# Nanobody variants against a Pseudomonas GATA-type domain-containing protein

Target, a GATA-type domain-containing protein from Pseudomonas: MNCYICGVEAEAAYPYDGGERVTCRDCGVYQITDAVLRELGPRQLSLVGMREDLHRQRQIDAKLVADINTETVIWA

Starting nanobody, numbered sequentially along the chain: QLQLVESGGGLVQAGGSMRLSCAASGSSKTIMSGWHRQAPGKQRELVAAIRPRFTNYDDSVKGRFTISRDNTKNTVYLQMNSLKVEDTAVYYCARLESIYGSHLYWGQGTQVTVSS

Computed backbone of the complex, before any changes:
């Protein structure tokens, strides 16, 4: 599968707690909710905005997997 | 322009309690918040972090500290109970805000001193 943010082939992706956990060599490890996944297709994630958001989350707490959910998602 | 106002802190006896506050002025949506601390001669370390439906704590503060938020006041809190001398540090608020993209803001730091 391809990374939902940048489109590069993901290193890993699997179901996780009401969504998916994705490992992308360029965007890092993140989790994305089913609610956001259902909106993909007609809508796309912002490449720059979403990457910066995930990086900033990791600056606050590097141990939490960065999250993409309907409250915080950045669309293109 | 977003501004952070940290409050609380000061001197407290071991075993005591203290609450730190970090208010963000301005209209924005908070993506994630946290508190870091830096003791003299030590590296800055995570204390607690909060985002929608998830919290995380450093092992050294679990069960004693509670991070929370009040969205109506755009404020994040750190309730510190059962304070120990080793909790002495400067505490820094972190706010990740969605305003023209995702922006990370750090507070100026608040001294907490725990005396035995």
């Amino acid at each position: 599968m391809n990374c939902y943010i940048c489109g590069v082939e993901a290193e890993a992706a699997y179901p996780y707690d009401g969504g998916e956990r994705v490992t992308c060599r360029d965007c890092g490890v993140y989790q994305i909710t089913d609610a956001v996944l259902r909106e993909l297709g007609p809508r796309q994630l912002s490449l720059v905005g979403m990457r910066e958001d995930l990086h900033r989350q990791r600056q606050i707490d590097a141990k939490l997997v960065a999250d993409i959910n309907t409250e915080t998602v950045i669309w293109a | 322009q977003l501004q952070l106002v940290e409050s609380g802190g000061g001197l407290v006896q071991a075993g005591g309690s203290m609450r730190l506050s970090c208010a963000a002025s301005g209209s924005s949506k908070t993506i994630m918040s946290g508190w870091h601390r830096q003791a003299p001669g030590k590296q800055r370390e995570l204390v607690a972090a909060i985002r929608p439906r998830f919290t995380n704590y450093d092992d050294s503060v679990k069960g004693r500290f509670t991070i929370s938020r009040d969205n109506t006041k755009n404020t994040v809190y750190l309730q510190m109970n059962s304070l120990k001398v080793e909790d002495t540090a400067v505490y820094y608020c972190a706010r990740l805000e969605s305003i023209y993209g995702s922006h990370l803001y750090w507070g100026q730091g608040t001294q907490v001193t725990v005396s035995s």

All structures and binding effects here come from computation, not measurement.

## Round 1: Position 96

With leucine 96 to alanine, the modelled complex seems far more loosely bound. In the starting design, Leu96 of CDR3 lies against Arg56 and Gln57 on a target helix, whereas the variant has no reliable placement on the target. Alanine probably leaves that surface uncovered. The start remains the running best.

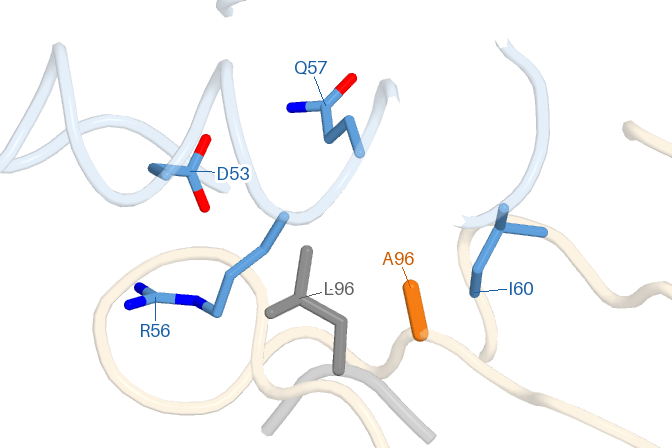
Leucine 96 to alanine, with the old side chain gray, the new one orange, and target Arg56, Gln57 and Ile60 blue. The close-ups each come from a single predicted structure, whose polar contacts are dashed; the discussion ignores those that don't recur across predictions.

## Round 2: Position 49

As for alanine 49 to tyrosine, the binder is predicted to end up binding much worse. Ala49, in CDR2, sits against target Asp61. No dependable complex emerges with tyrosine, suggesting that a site suited to a methyl group cannot take a ring. Alanine stays.

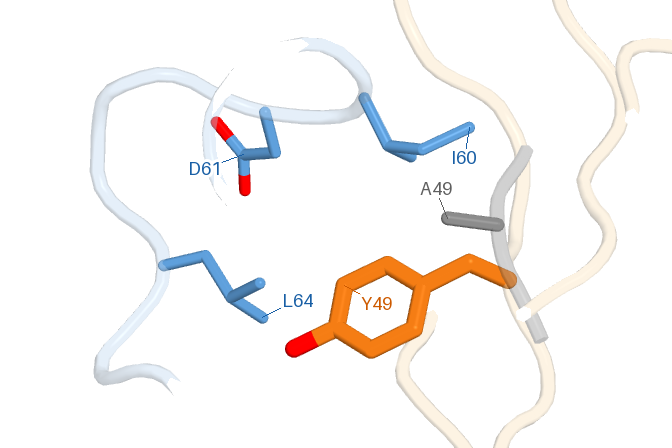
Alanine 49 to tyrosine, beside target Ile60, Asp61 and Leu64.

## Round 3: Position 98

So, the serine 98 to arginine variant versus the running best: the variant is predicted to bind tighter. Ser98, in CDR3, has no lasting contact with the target. Arginine forms a salt bridge with target Asp53, hydrogen bonds to the backbone of Thr72 and rests against Ile74. Its length and positive charge appear to let it link the acidic helix residue to a nearby target loop. Binder Phe54 also picks up target Leu64. This variant becomes the running best.

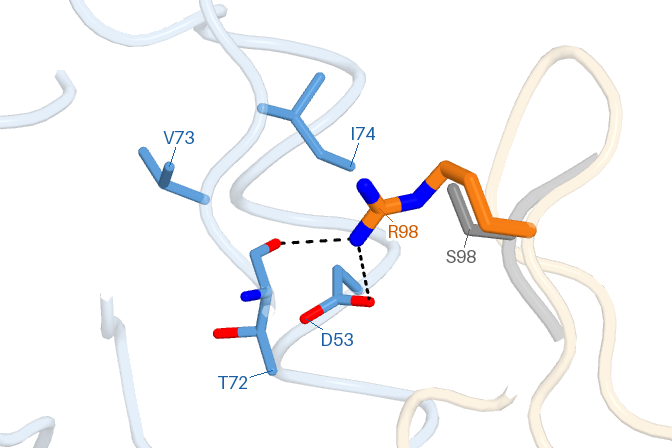
Serine 98 to arginine, with target Asp53, Thr72 and Ile74.

## Round 4: Position 49

With alanine 49 to asparagine, the complex seems more loosely bound in the prediction. Asparagine keeps the contact with target Asp61 and adds a hydrogen bond to it, but the surroundings shift. Binder Pro52 gains target Thr72, and binder Arg53 gains target Thr33 and Asn69. Meanwhile, binder Lys29, Arg51 and Phe54 lose their packing against target Glu71, Asp67 and Leu64, respectively. Making room for the amide may cost more than its bond returns, and the change is dropped.

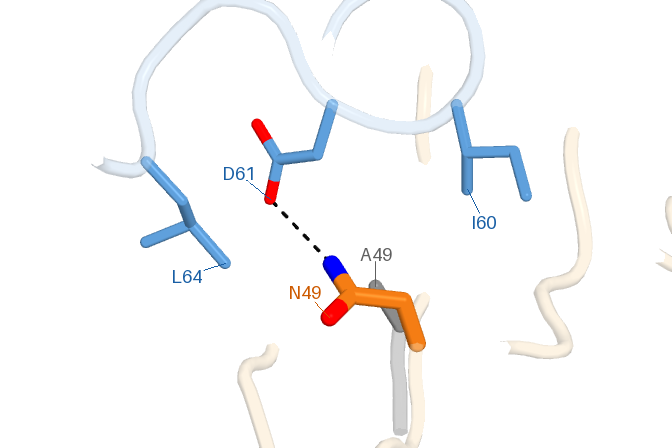
Alanine 49 to asparagine, near target Ile60, Asp61 and Leu64.

## Round 5: Position 98

As for arginine 98 to aspartate, the binder ends up with far worse predicted binding. Where arginine engages target Asp53, Thr72 and Ile74, the variant cannot be placed with confidence. Aspartate is probably too short to span those residues, and its negative charge would be expected to repel Asp53. Arginine is kept.

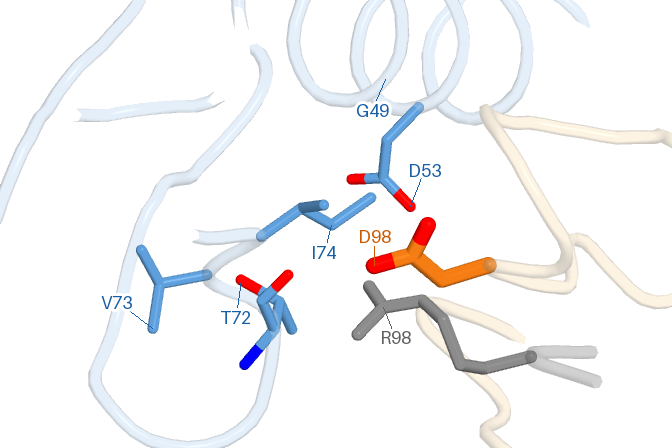
Arginine 98 to aspartate, overlaid on the earlier design's pose, with target Asp53, Thr72 and Ile74.

## Round 6: Positions 29 and 32

So, lysine 29 to phenylalanine plus methionine 32 to isoleucine versus the running best: the variant is computed to bind far more weakly. Both positions are in CDR1. Phe29 still touches target Glu71 but loses lysine's hydrogen bond to its backbone, while Ile32 meets target Gln57 and Ile60 as methionine does.

Elsewhere, binder Arg51 loses its hydrogen bond to target Gln57 and its contact with Asp67, and binder Pro52 leaves target Glu71. Binder Ile31 and Asn56 gain packing against target Gln57 and Asp61, respectively. The lost hydrogen bonds may matter most, but neither change can be blamed alone. Both are dropped.

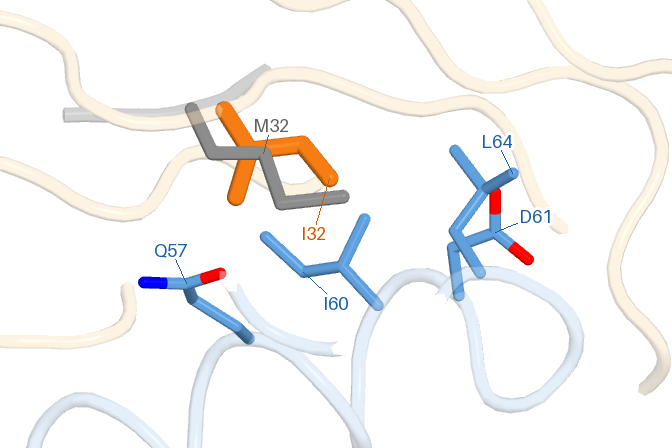
Methionine 32 to isoleucine, among target Gln57, Ile60, Asp61 and Leu64.

## Round 7: Position 96

With leucine 96 to proline, the predicted complex looks much looser. Leucine covers target Arg56 and Gln57, and the proline variant finds no convincing binding position. Proline has less reach, restricts the backbone and lacks an amide hydrogen, so it may also distort CDR3. Leucine stays.

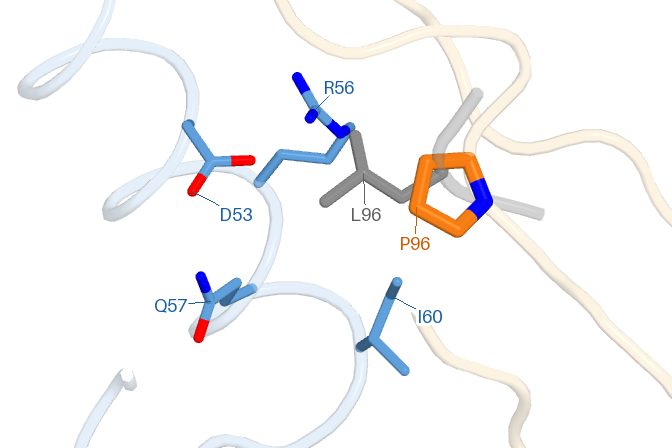
Leucine 96 to proline, facing target Asp53, Arg56, Gln57 and Ile60.

## Round 8: Positions 29 and 98

As for lysine 29 to tyrosine with arginine 98 to serine, the binder is expected to bind worse. Neither new residue holds a steady contact. Position 29 gives up target Glu71, as does binder Pro52, and position 98 gives up target Asp53, Thr72 and Ile74. Undoing round 3 plausibly explains at least part of the drop, though tyrosine's share is unknown. The running best is unchanged.

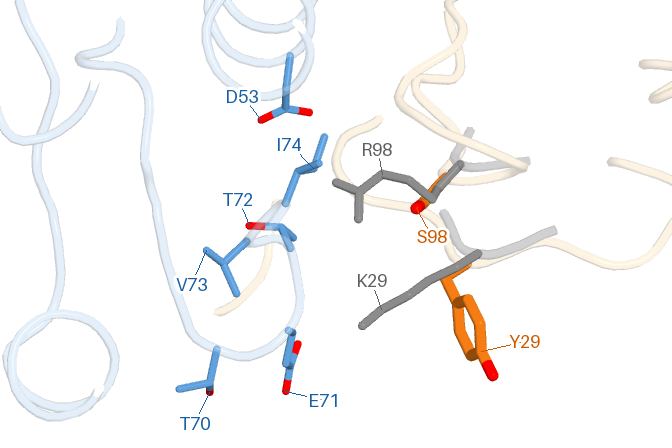
Arginine 98 to serine and lysine 29 to tyrosine, with target Asp53, Glu71, Thr72 and Ile74.

## Round 9: Position 52

With proline 52 to glycine, the modelled complex seems more tightly bound. Pro52, in CDR2, leans on target Glu71, while glycine makes no consistent contact, so the local contacts do not explain the result. Elsewhere, binder Met32 and Asn56 gain packing against target Asp61, and binder Phe54 leaves target Leu64. A more flexible backbone may let the loop settle closer around Asp61. Gly52 joins Arg98 in the running best.

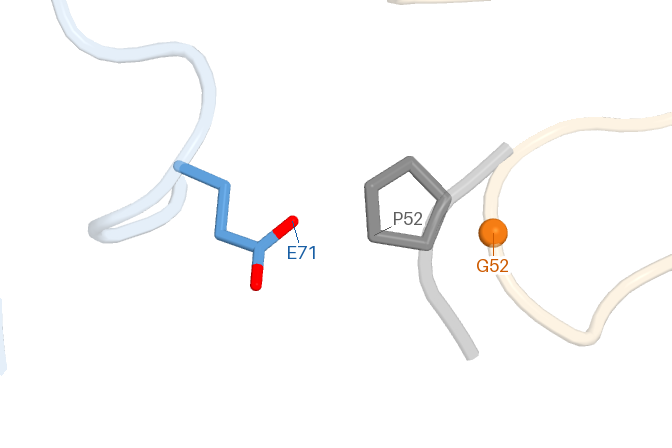
Proline 52 to glycine, next to target Glu71.

## Round 10: Positions 49 and 96

As for alanine 49 to tyrosine together with leucine 96 to tyrosine, predicted binding ends up far worse. Ala49 normally meets target Asp61 and Leu96 meets target Arg56 and Gln57, but this variant yields no trustworthy arrangement. Tyr49 alone causes a large drop in round 2 and could be enough here, so little can be said about Tyr96. Neither is kept.

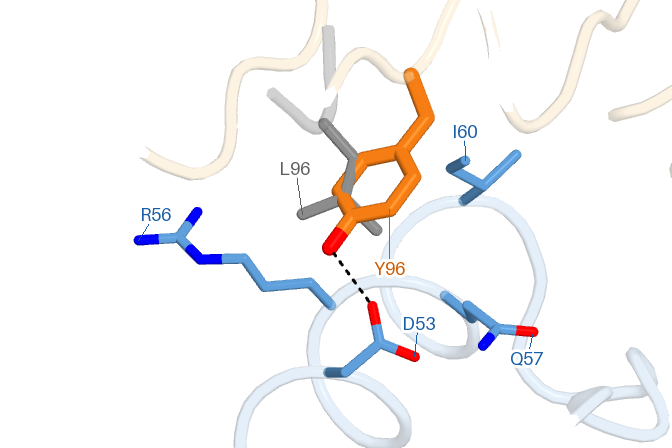
Leucine 96 to tyrosine, with target Asp53, Arg56, Gln57 and Ile60.

## Round 11: Positions 33 and 103

So, serine 33 to leucine plus histidine 103 to tryptophan versus the running best: the variant is predicted to bind much more weakly. Ser33 in CDR1 only grazes target Ile60, and His103 in CDR3 has no stable target contact. The variant's placement is uncertain, so contacts offer no explanation. Either larger side chain might disturb the binder's own loops, and both are dropped.

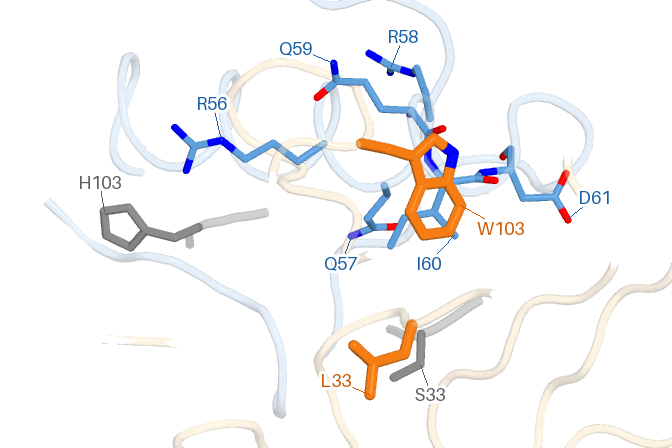
Histidine 103 to tryptophan and serine 33 to leucine, overlaid on the earlier design's pose, with target Arg56 through Asp61.

## Round 12: Positions 54 and 56

With phenylalanine 54 to glutamate and asparagine 56 to arginine, both in CDR2, the computed complex seems more tightly bound. Binder Asn56 hydrogen bonds to target Asp61 and lies against it and Leu64. Arginine keeps that packing, forms a salt bridge with Asp61 and extends to target Lys63. Phe54 has no regular contact at this stage, and Glu54 merely brushes target Leu64.

Binder Arg51 also gains packing against target Leu64, while binder Met32 loses Asp61. The new charge pair is a plausible reason for the improvement, but neither change is tested alone. Both go into the running best.

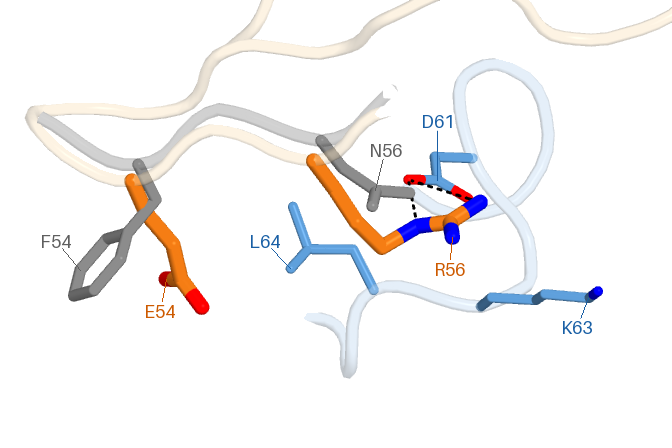
Asparagine 56 to arginine and phenylalanine 54 to glutamate, with target Asp61, Lys63 and Leu64.

## Round 13: Position 33

As for serine 33 to tryptophan, the binder ends up binding worse in the prediction. Tryptophan skims target Ile60 just as serine does, and the only added contact is between binder Arg98 and target Thr72. The contacts do not account for the loss, though the large ring may strain the binder locally. Serine stays.

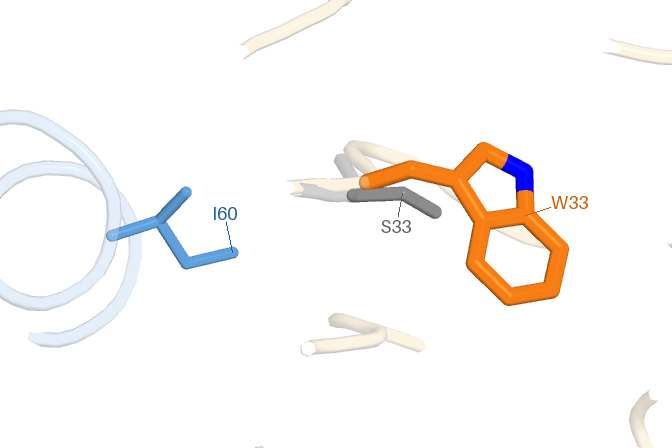
Serine 33 to tryptophan, beside target Ile60.

## Round 14: Position 51

So, the arginine 51 to tyrosine variant versus the running best: its modelled binding is far weaker. Arg51, in CDR2, hydrogen bonds to target Gln57 and the backbone of Val65, and lies along Leu64 and Asp67. Tyrosine retains only Leu64. Binder Ala49 also loses target Asp61 and binder Arg56 loses target Lys63, although binder Met32 gains Leu64. A rigid ring with one hydroxyl apparently cannot replace a flexible, charged side chain that donates several hydrogen bonds. Arginine is kept.

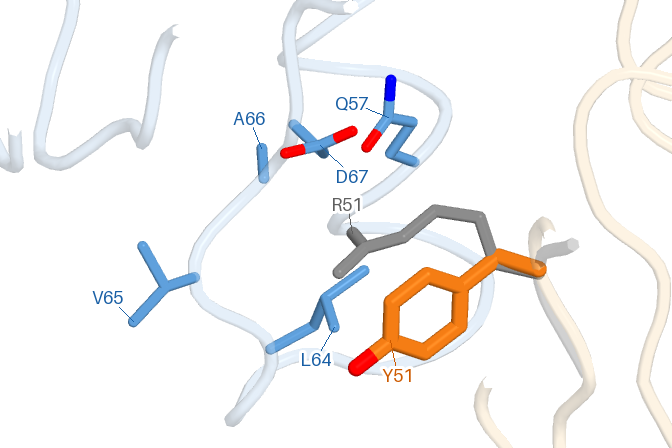
Arginine 51 to tyrosine, with target Gln57, Leu64, Val65 and Asp67.

## Round 15: Position 34

With glycine 34 to tyrosine, the complex is predicted to be far more loosely bound. Gly34, in CDR1, makes only glancing contact with target Ile60, and the variant has no well-defined bound position. The absence of a side chain may be what leaves room for Ile60. Glycine stays.

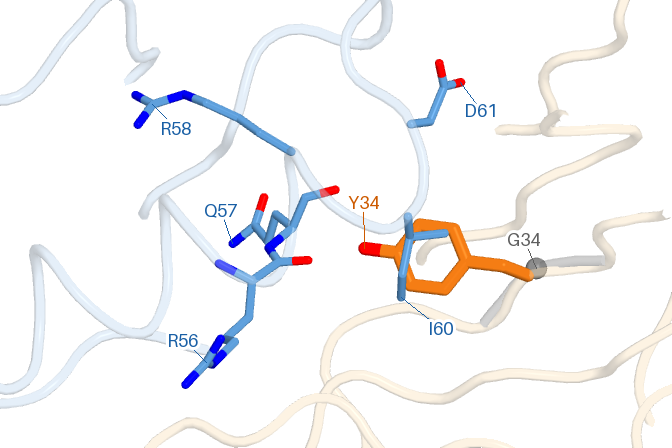
Glycine 34 to tyrosine, overlaid on the earlier design's pose, with target Gln57, Ile60 and Asp61.

## Round 16: Positions 32 and 96

As for methionine 32 to asparagine with leucine 96 to glutamine, the binder is computed to bind much worse. Asn32 keeps target Ile60 and trades packing against Gln57 for a hydrogen bond to its backbone. Gln96 still covers target Arg56 and Gln57, and adds hydrogen bonds to the Asp53 side chain and the backbones of Asp53 and Gln57.

Polar groups must shed water to enter an interface, so these extra bonds may not make up for losing two nonpolar side chains. The two effects cannot be separated, and neither change is kept.

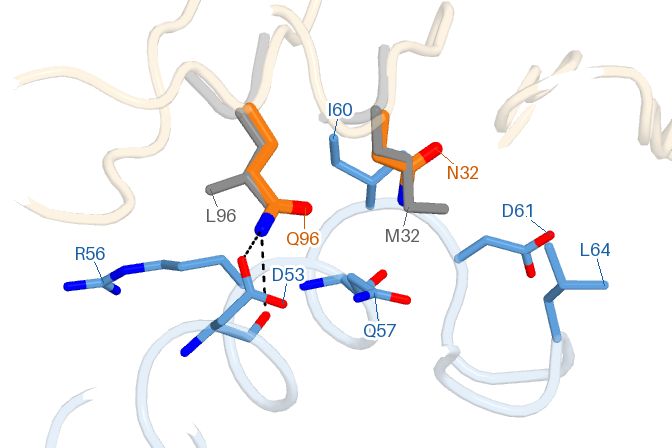
Leucine 96 to glutamine and methionine 32 to asparagine, with target Asp53, Arg56, Gln57 and Ile60.

## Round 17: Positions 51 and 94

So, arginine 51 to isoleucine plus alanine 94 to leucine versus the running best: the variant is expected to bind far more weakly. No reliable complex is obtained. Isoleucine cannot supply Arg51's hydrogen bonds to target Gln57 and Val65, and leucine may crowd target Ile60 where Ala94 of CDR3 fits. Either could be responsible, and both are dropped.

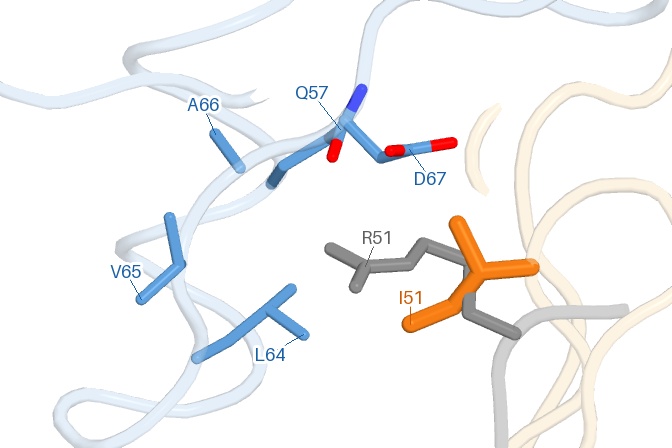
Arginine 51 to isoleucine, near target Gln57, Leu64, Val65 and Asp67.

## What this target wants from a binder

The best design overall is the one from round 12: QLQLVESGGGLVQAGGSMRLSCAASGSSKTIMSGWHRQAPGKQRELVAAIRGRETRYDDSVKGRFTISRDNTKNTVYLQMNSLKVEDTAVYYCARLERIYGSHLYWGQGTQVTVSS

It carries serine 98 to arginine, proline 52 to glycine, phenylalanine 54 to glutamate and asparagine 56 to arginine. Its predicted binding is far better than the start's, and its interface is modelled with confidence.

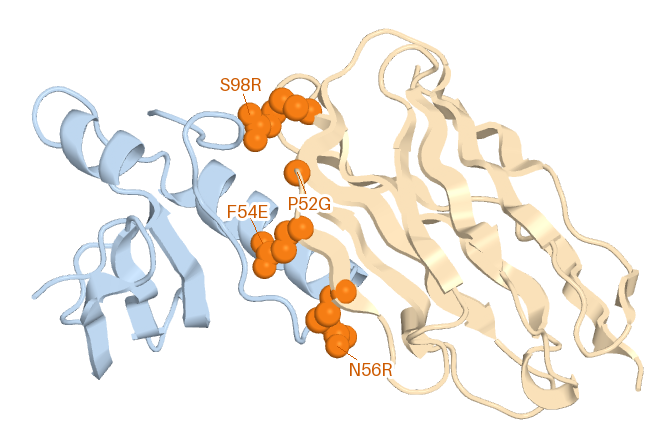
The whole final complex, with the target pale blue, the binder pale orange and the side chains that differ from the start as orange spheres.

The predictions favor long, positive side chains facing the target's acidic residues. Binder Arg98 pairs with target Asp53, binder Arg56 with Asp61, and binder Lys29 with Glu71, while binder Arg51 lies by target Asp67 and ties Gln57 to the Val65 backbone. The evidence is clearest at positions 98 and 51, which are each changed alone.

Against the target helix, they favor nonpolar packing from binder Met32 and Leu96. Binder Ala94 and Leu104 also help enclose target Ile60, and framework His36 hydrogen bonds to its backbone, though none of these three is tested alone. Small residues are preferred at binder positions 33, 34 and 49, and glycine over proline at 52.

The predictions argue against bulk at those small positions, a negative charge at 98, alanine or proline at 96, and trading the nonpolar pair at 32 and 96 for amides, even when that adds hydrogen bonds.